# Editing a minibinder against a Pontibacillus GCN5 family acetyltransferase

Target, a GCN5 family acetyltransferase from Pontibacillus: MIERLQNNLPDVAKEIIELQKRSYPIEARLLGVKKLPPMADTAEQIENTNEMFFGYREENRLLGVIGCEELREVNVLARLAVHPDYLQQGIASRLLEHLLEEVPLPLEVMTGRSNTPAIELYEKYGFHYEGDSVMTEEGIELVRLVKT

Starting minibinder, 69 residues: QELRFDEPVEAYGYRNGSYARYEVNVRAARVVRNPKGEEVVRLTVADDDDPDLDTMYLPPKDLRRLELQ

This is the structural model for those sequences.
């Protein structure tokens, strides 16, 4: 059910983008903005990134994705998206558990303060706030959480 | 209110699919207000290989480390 995705393959990159297009409008609404930067991602960008992707599939449908990138010897949770019709079924938890088994600590993530479901998930798995928040031009308060 | 930086700074923003911390070379910094009326330190990054500069931000406490002109 959870597998490493070969995002360099165009069909896989398109699946990731299609899932993001369904999930990010929900997050944008939670954060009180019309658009988020990930909503402008392209399949070509996904094909060419060095980010490591894991996907949750049921009956060959991609229902969730988690991405991780190493920056300056720290692993960064770059994205976590779940198909909105499949929320509250433990998909995000399974993806995060899998990532925590696959990459060394510390692991950090940034998200909007008003994204309460994501923050509660991260805190459940031992992440805690670290550092100051930063405000964006759109009005999002970005916070950083770290698991060490 | 453009500022000059002598060395890379740690900034925060979205780049290549990630919201994260980045060490960036700054070309300019501006203090702007967002829709909530909060002051925001917006950076213009000196990234020679990107025709569209990424927008990066600083925490408010780090503003005091900037040279103001």

The site on the target includes a strand and loop running from Asp132 to Gly139, where nonpolar Val134 and Met135 lie among acidic residues. Other strands contribute hydrophobic Leu71, Val76, Ala78, Met110 and Leu142 and charged Glu108, Glu141 and Arg144, while a helix supplies Pro37 and Pro38. The binder meets this surface with four strands, several loops and the start of a helix.

All structures, gains and losses described here are estimated by computation, and none is measured. Each design is built from the current lead and compared with it, beginning with the starting sequence; edits always refer to binder residues.

## 1. Ala20Leu

Ala20Leu gives a large predicted loss. The alanine, on the binder's second strand, only grazes target Leu71, Val76 and Met110. Leucine matches these neighbours in chemistry, yet the design cannot be placed on the target with confidence. There may be too little room for the longer side chain.

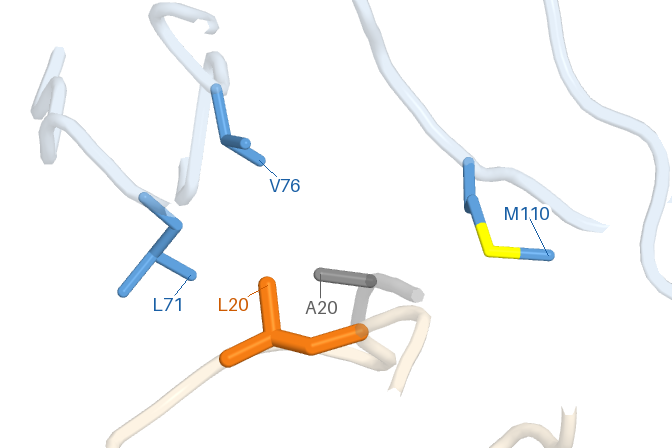
Ala20Leu, with the old side chain in gray, the new one in orange, and target Leu71, Val76 and Met110 in blue. Each close-up shows one of several predicted models, with close polar atoms joined by dashes; the text counts only contacts that most of the models share.

## 2. Arg21Lys/Leu58Val/Pro59Asp

Arg21Lys/Leu58Val/Pro59Asp comes out as a large predicted loss, with no reliable binding arrangement. In the current lead, binder Arg21 forms a salt bridge to target Glu108 and lies against target Arg144. In a binder loop, Leu58 skims target Val134 and Pro59 rests on target Asp132. An aspartate beside Asp132 could be repelled, though the three edits cannot be judged separately.

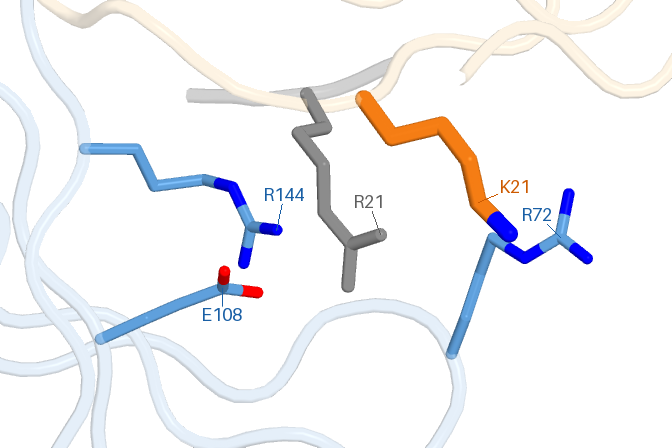
Arg21Lys, overlaid on the earlier design's pose, with target Arg72, Glu108 and Arg144.

## 3. Tyr12Trp/Glu23Arg/Asn34Tyr

The result of Tyr12Trp/Glu23Arg/Asn34Tyr is a large predicted loss. Binder Tyr12, on the first strand, covers target Met110 and Val134; binder Glu23 pairs with target Arg72; and binder Asn34, on the third strand, meets target Glu137 and Gly139. The edited complex is too uncertain to read. Added bulk and a positive charge facing Arg72 are both plausible causes.

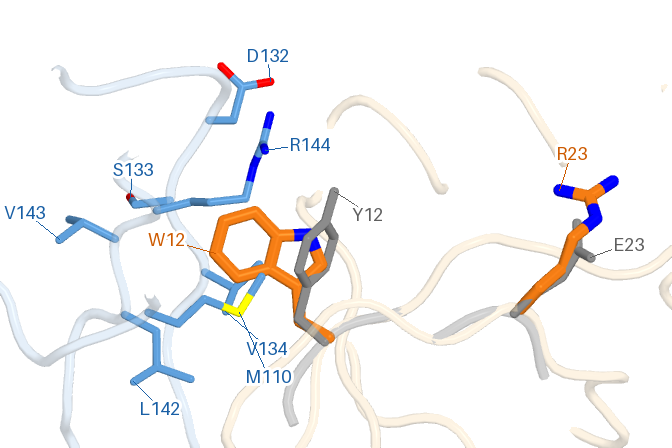
Tyr12Trp/Glu23Arg, with target residues including Met110, Val134, Leu142 and Arg144.

## 4. Ala20Phe/Glu23Tyr/Val40Lys

With Ala20Phe/Glu23Tyr/Val40Lys, the predicted loss is large and no dependable placement emerges. The edits put a ring at binder position 20, remove the acid paired with target Arg72, and place a charge where the fourth strand lies against target Met135 and Thr136. Crowding at position 20 would agree with design 1, but any of the three could contribute.

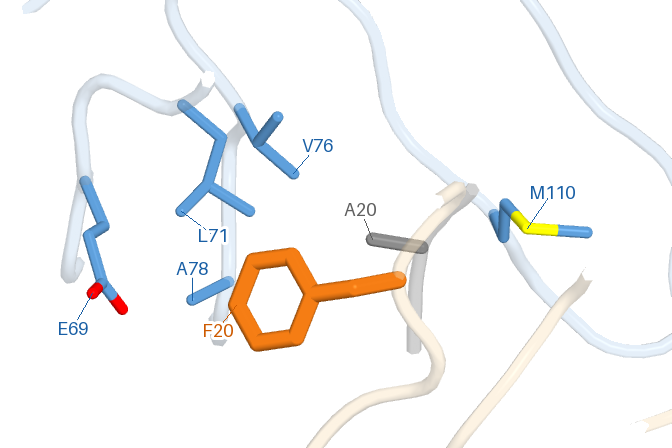
Ala20Phe among target Glu69, Leu71, Val76, Ala78 and Met110.

## 5. Tyr12Met/Asn16Met/Tyr57Arg

Tyr12Met/Asn16Met/Tyr57Arg brings a large predicted loss and leaves the binder's position unresolved. Binder Asn16 has only glancing contact with target Thr49, Glu51 and Glu69. Binder Tyr57 is more involved, reaching from a loop across target Val134, Thr136 and Glu137 and hydrogen bonding to the Glu137 backbone. Replacing both tyrosines may strip too much aromatic packing from around Val134.

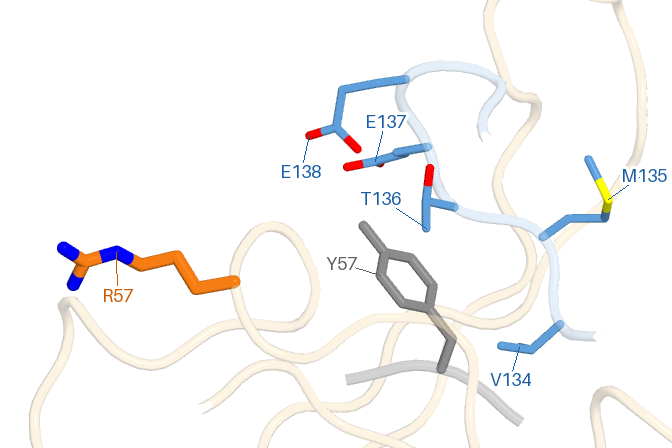
Tyr57Arg, superimposed on the earlier design's pose, with target Val134 through Glu138.

## 6. Ala20Gly

Ala20Gly registers a predicted loss. Glycine keeps a faint contact with target Met110 but no longer reaches target Leu71 or Val76. The backbone of binder Gly17 gains a hydrogen bond to target Arg79, which does not make up the difference. The alanine methyl may fill a small space, and glycine's flexibility may also loosen the strand.

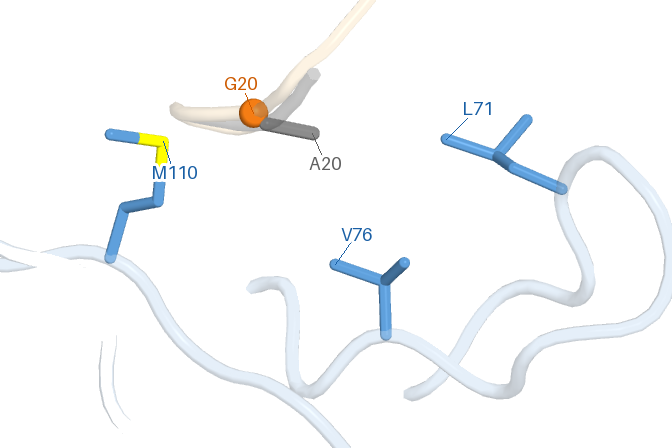
Ala20Gly beside target Leu71, Val76 and Met110.

## 7. Pro60Arg

Pro60Arg yields a predicted gain and becomes the current lead. At this position, the start of the binder's helix, neither proline nor arginine holds a steady contact with the target, so direct contacts do not explain the result. A positive charge may suit the acidic surface nearby, or removing proline may free the backbone.

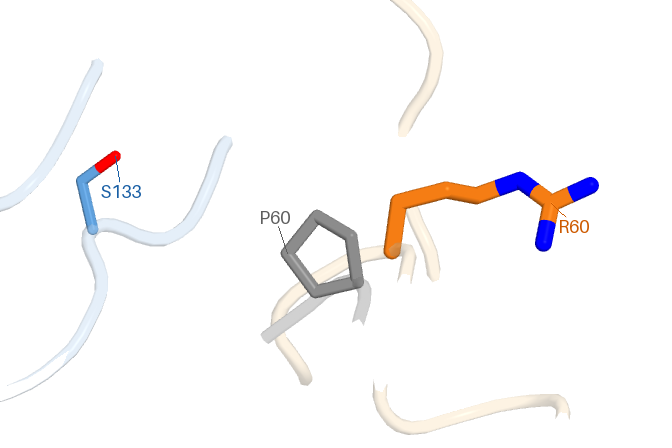
Pro60Arg with target Ser133.

## 8. Ala20Gly

Ala20Gly, now in a binder carrying Arg60, gives a large predicted loss. In the current lead, Ala20 sits against target Val76, whereas glycine merely brushes target Met110. Binder Val32 and Pro35 pick up contacts with target Glu137 and Glu138, respectively, while binder Lys36 loses a hydrogen bond to the backbone of target Leu31. Losses in both backgrounds suggest that the methyl group is useful.

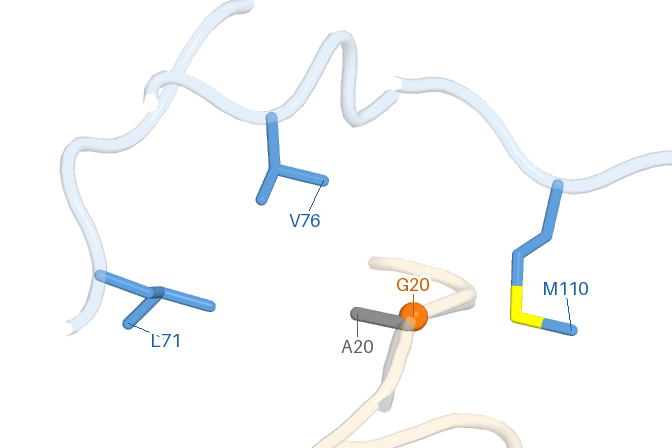
Ala20Gly with target Leu71, Val76 and Met110.

## 9. Tyr19Leu/Arg21Asp/Asn34Lys

A large predicted loss follows Tyr19Leu/Arg21Asp/Asn34Lys, and no trustworthy complex is found. In the current lead, binder Tyr19 lies against target Pro37 and Leu142, and binder Asn34 hydrogen bonds to the backbone of target Thr136. The edits replace both side chains and turn the partner of target Glu108 into another acid. Repulsion there is a reasonable suspect, although it is not isolated.

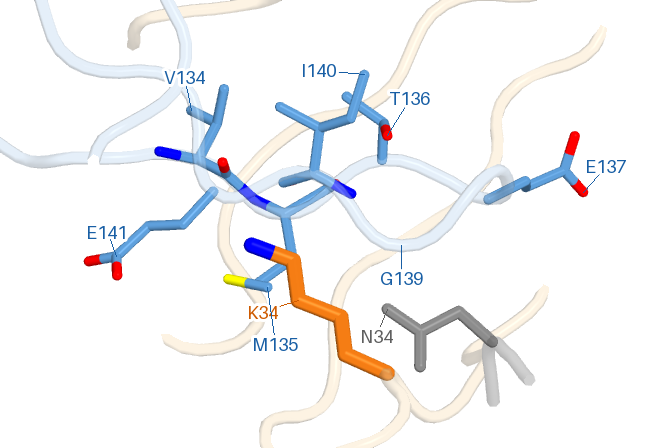
Asn34Lys, overlaid on the earlier design's pose, with target residues including Thr136, Glu137 and Gly139.

## 10. Arg21Lys/Val40Asn/Arg42Asn

Arg21Lys/Val40Asn/Arg42Asn produces a large predicted loss. Binder Lys21 stays near the like charge of target Arg144 but lacks the salt bridge to target Glu108, suggesting that arginine's reach and shape matter as well as its charge. Binder Asn40 hydrogen bonds to the backbone of target Met135 but gives up contact with target Thr136, and binder Asn42 cannot keep the salt bridge to target Glu137.

Nearby, binder Asn34 leaves target Thr136, Glu137 and Gly139 for Met135. A new salt bridge between binder Lys36 and target Glu141 does not rescue the design.

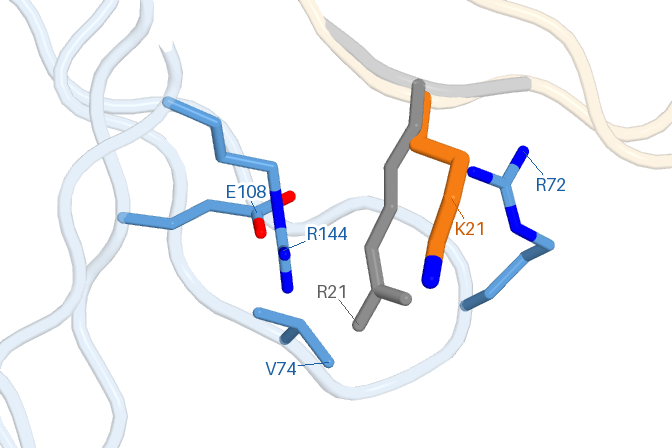
Arg21Lys with target Arg72, Val74, Glu108 and Arg144.

## 11. Ala20Asp/Asn34Lys/Arg42Asn

For Ala20Asp/Asn34Lys/Arg42Asn, the outcome is a large predicted loss with an uncertain placement. Aspartate introduces a charge where alanine touched nonpolar target Val76, which is probably costly. The other edits remove the side chains that bonded to the target's Thr136 backbone and Glu137 carboxylate, so the cause may be shared.

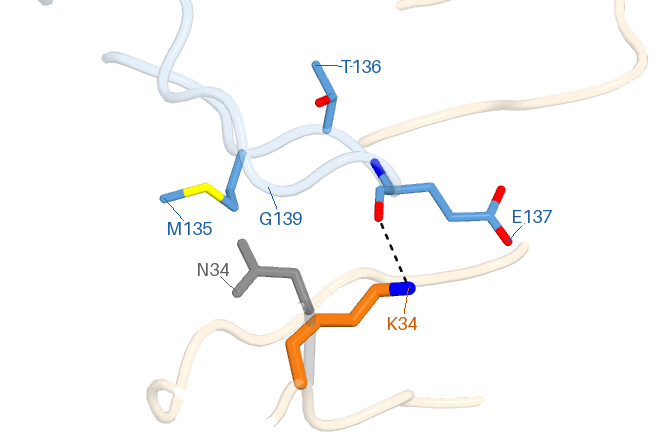
Asn34Lys near target Met135, Thr136, Glu137 and Gly139.

## 12. Tyr19Trp/Pro59Thr/Leu63Val

Tyr19Trp/Pro59Thr/Leu63Val gives a large predicted gain, and all three edits join Arg60 in the current lead. Binder Trp19 keeps the contacts with target Pro37 and Leu142 and extends to target Met110, as a broader ring over a hydrophobic patch might. Binder Thr59 stays against target Asp132 but leaves target Val134. Binder position 63, in the helix, has no lasting target contact before or after.

Binder Arg60 now makes a backbone-to-backbone hydrogen bond with target Ser133; in this design it also lies along target Val134 and Met135 and pairs with target Glu141. Binder Pro35 and Val40 gain contacts with target Glu138 and Glu137, respectively, while binder Tyr57 loses its hydrogen bond. Fuller hydrophobic coverage and a loop freed from proline could both help, but no single edit can take the credit.

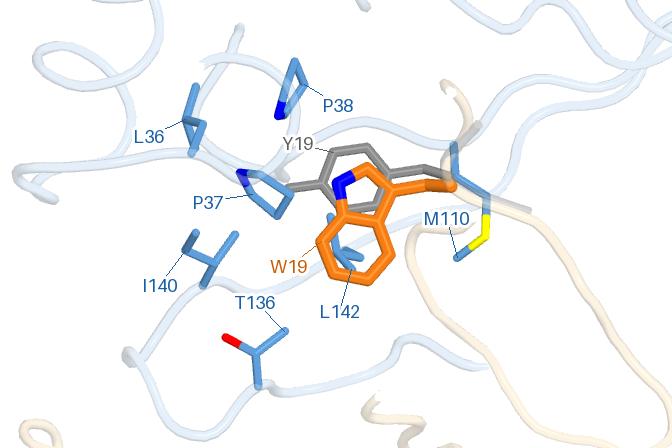
Tyr19Trp with target residues including Pro37, Pro38, Met110 and Leu142.

## 13. Tyr57Glu

Tyr57Glu leads to a large predicted loss, with no convincing fit to the target. The tyrosine spans target Val134, Thr136 and Glu137. Glutamate removes that flat packing surface and would bring a negative charge to an already acidic target loop, both likely drawbacks.

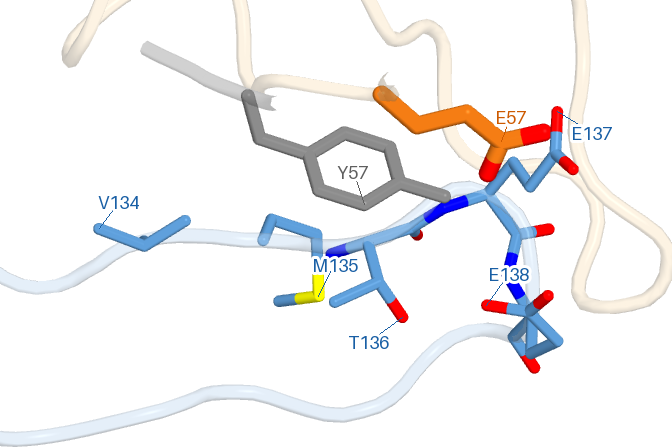
Tyr57Glu, superimposed on the earlier design's pose, with target Val134 through Glu138.

## 14. Tyr57Thr

The predicted loss from Tyr57Thr is large. Threonine retains only a marginal contact with target Glu137. Further along the binder, Thr59 loses target Asp132 and Arg60 loses its backbone hydrogen bond to target Ser133. Since a neutral replacement also fares poorly, charge alone is an unlikely explanation at position 57; the ring appears to support the neighbouring segment too.

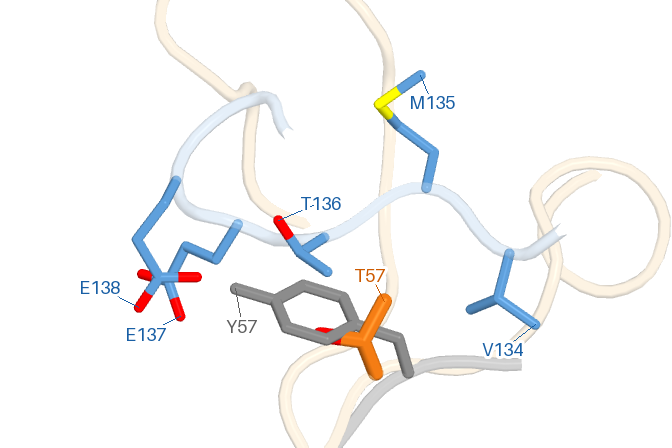
Tyr57Thr alongside target Val134, Met135, Thr136, Glu137 and Glu138.

## 15. Thr59Ile

Thr59Ile results in a large predicted loss. Both side chains touch target Asp132, so the local contact explains little. Binder Tyr57 regains its hydrogen bond to the target Glu137 backbone, but binder Arg21 loses its salt bridge to target Glu108 and binder Tyr22 separates from target Leu71. The edit may shift how the whole binder sits.

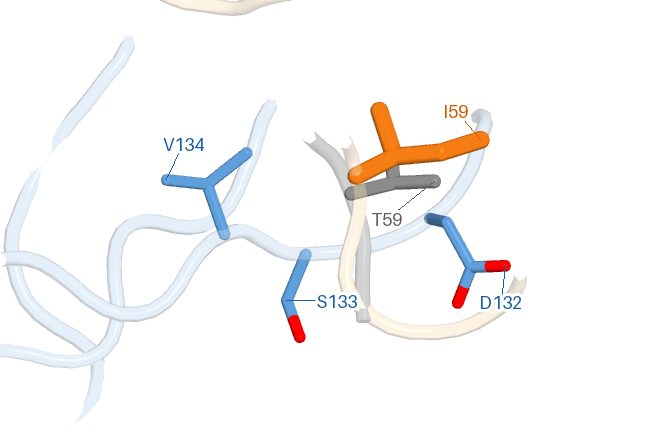
Thr59Ile next to target Asp132, Ser133 and Val134.

## 16. Pro35Lys/Leu58Gln/Thr59Tyr

Pro35Lys/Leu58Gln/Thr59Tyr shows a large predicted loss, and its binding geometry is unresolved. All three positions lie in binder loops: Pro35 rests on target Glu138, Leu58 grazes target Val134 and Met135, and Thr59 meets target Asp132. Altered loop shapes or excess bulk at position 59 could be responsible.

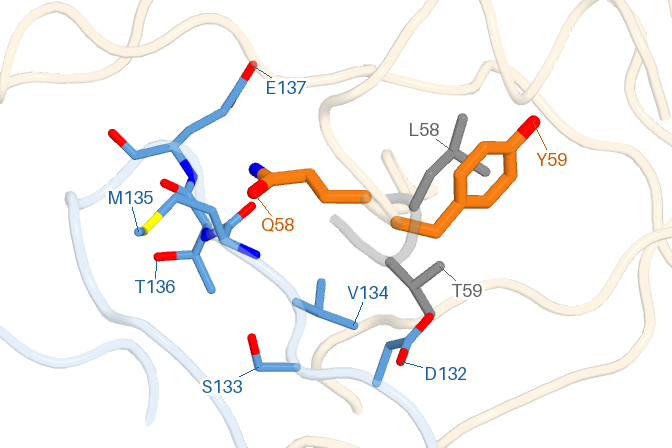
Leu58Gln/Thr59Tyr with target Asp132 through Glu137.

## 17. Ser18Leu/Asn34Asp/Arg60Glu

Ser18Leu/Asn34Asp/Arg60Glu amounts to a predicted loss. Binder Leu18 adds target Glu69 and Val76 to the Ala78 contact that serine made. However, binder Asp34 lacks the hydrogen bond to the target Thr136 backbone, and binder Glu60 keeps its backbone bond to target Ser133 but loses the one to Asp132 and the salt bridge to Glu141. Binder Lys36 also releases target Gly139. Placing new acids against an acidic surface may outweigh any benefit from the leucine.

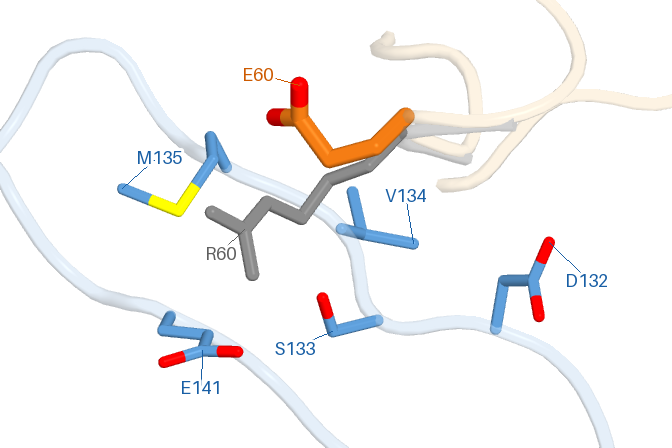
Arg60Glu with target Asp132, Ser133, Val134, Met135 and Glu141.

## 18. Ala20Val/Arg21Ala/Thr59Asn

Ala20Val/Arg21Ala/Thr59Asn incurs a large predicted loss and cannot be positioned reliably. Valine adds branching near target Leu71, Val76 and Met110, alanine removes the salt bridge to target Glu108, and asparagine changes the residue facing target Asp132. The result agrees with earlier sensitivity at these positions without showing which matters most.

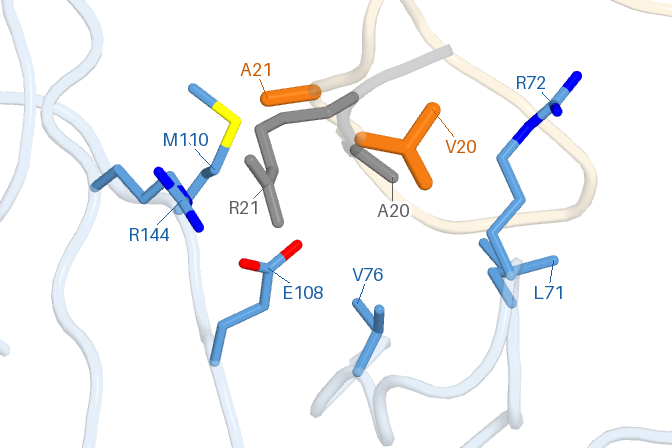
Ala20Val/Arg21Ala with target Leu71, Arg72, Val76, Glu108, Met110 and Arg144.

## The final design and what the target favors

The best design overall is design 12, which carries Tyr19Trp/Pro59Thr/Pro60Arg/Leu63Val. It shows a large predicted gain over the start, and its interface is modelled with confidence.

Final sequence: QELRFDEPVEAYGYRNGSWARYEVNVRAARVVRNPKGEEVVRLTVADDDDPDLDTMYLTRKDVRRLELQ

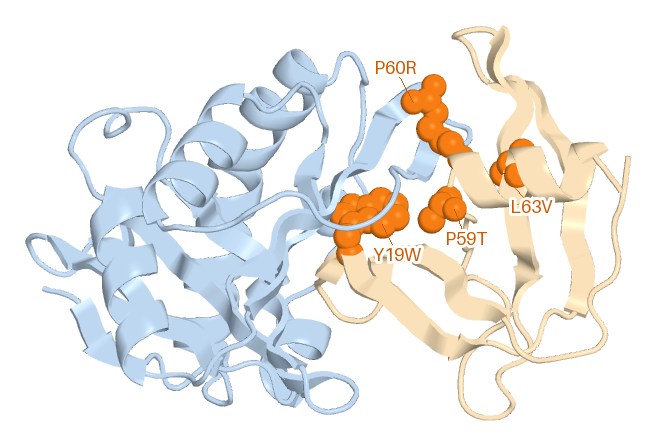
The whole final complex, with the target in pale blue, the binder in pale orange, and side chains that differ from the start as orange spheres.

The predictions favor aromatic side chains over the target's nonpolar patches: binder Trp19 on target Pro37, Met110 and Leu142, and binder Tyr57 along target Val134, Thr136 and Glu137. Single edits support Tyr57, whereas Trp19 arrives with other changes. Binder Tyr12 and Tyr14 extend this coverage, though neither is tested alone. At binder position 20, facing target Val76, alanine is preferred to both glycine and leucine.

Among polar contacts, the favored design pairs binder Arg21, Arg42 and Arg60 with target Glu108, Glu137 and Glu141, respectively. It also hydrogen bonds to the target backbone at Ser133, Thr136 and Gly139 through binder Arg60, Asn34 and Lys36, and keeps small, polar Thr59 beside target Asp132. Much of this evidence comes from combined edits. Taken together, the predictions argue against bulk or glycine at binder position 20, removal of the ring at 57, isoleucine at 59, shorter replacements for Arg21, and new negative charges facing the target's acidic stretch from Asp132 to Glu141.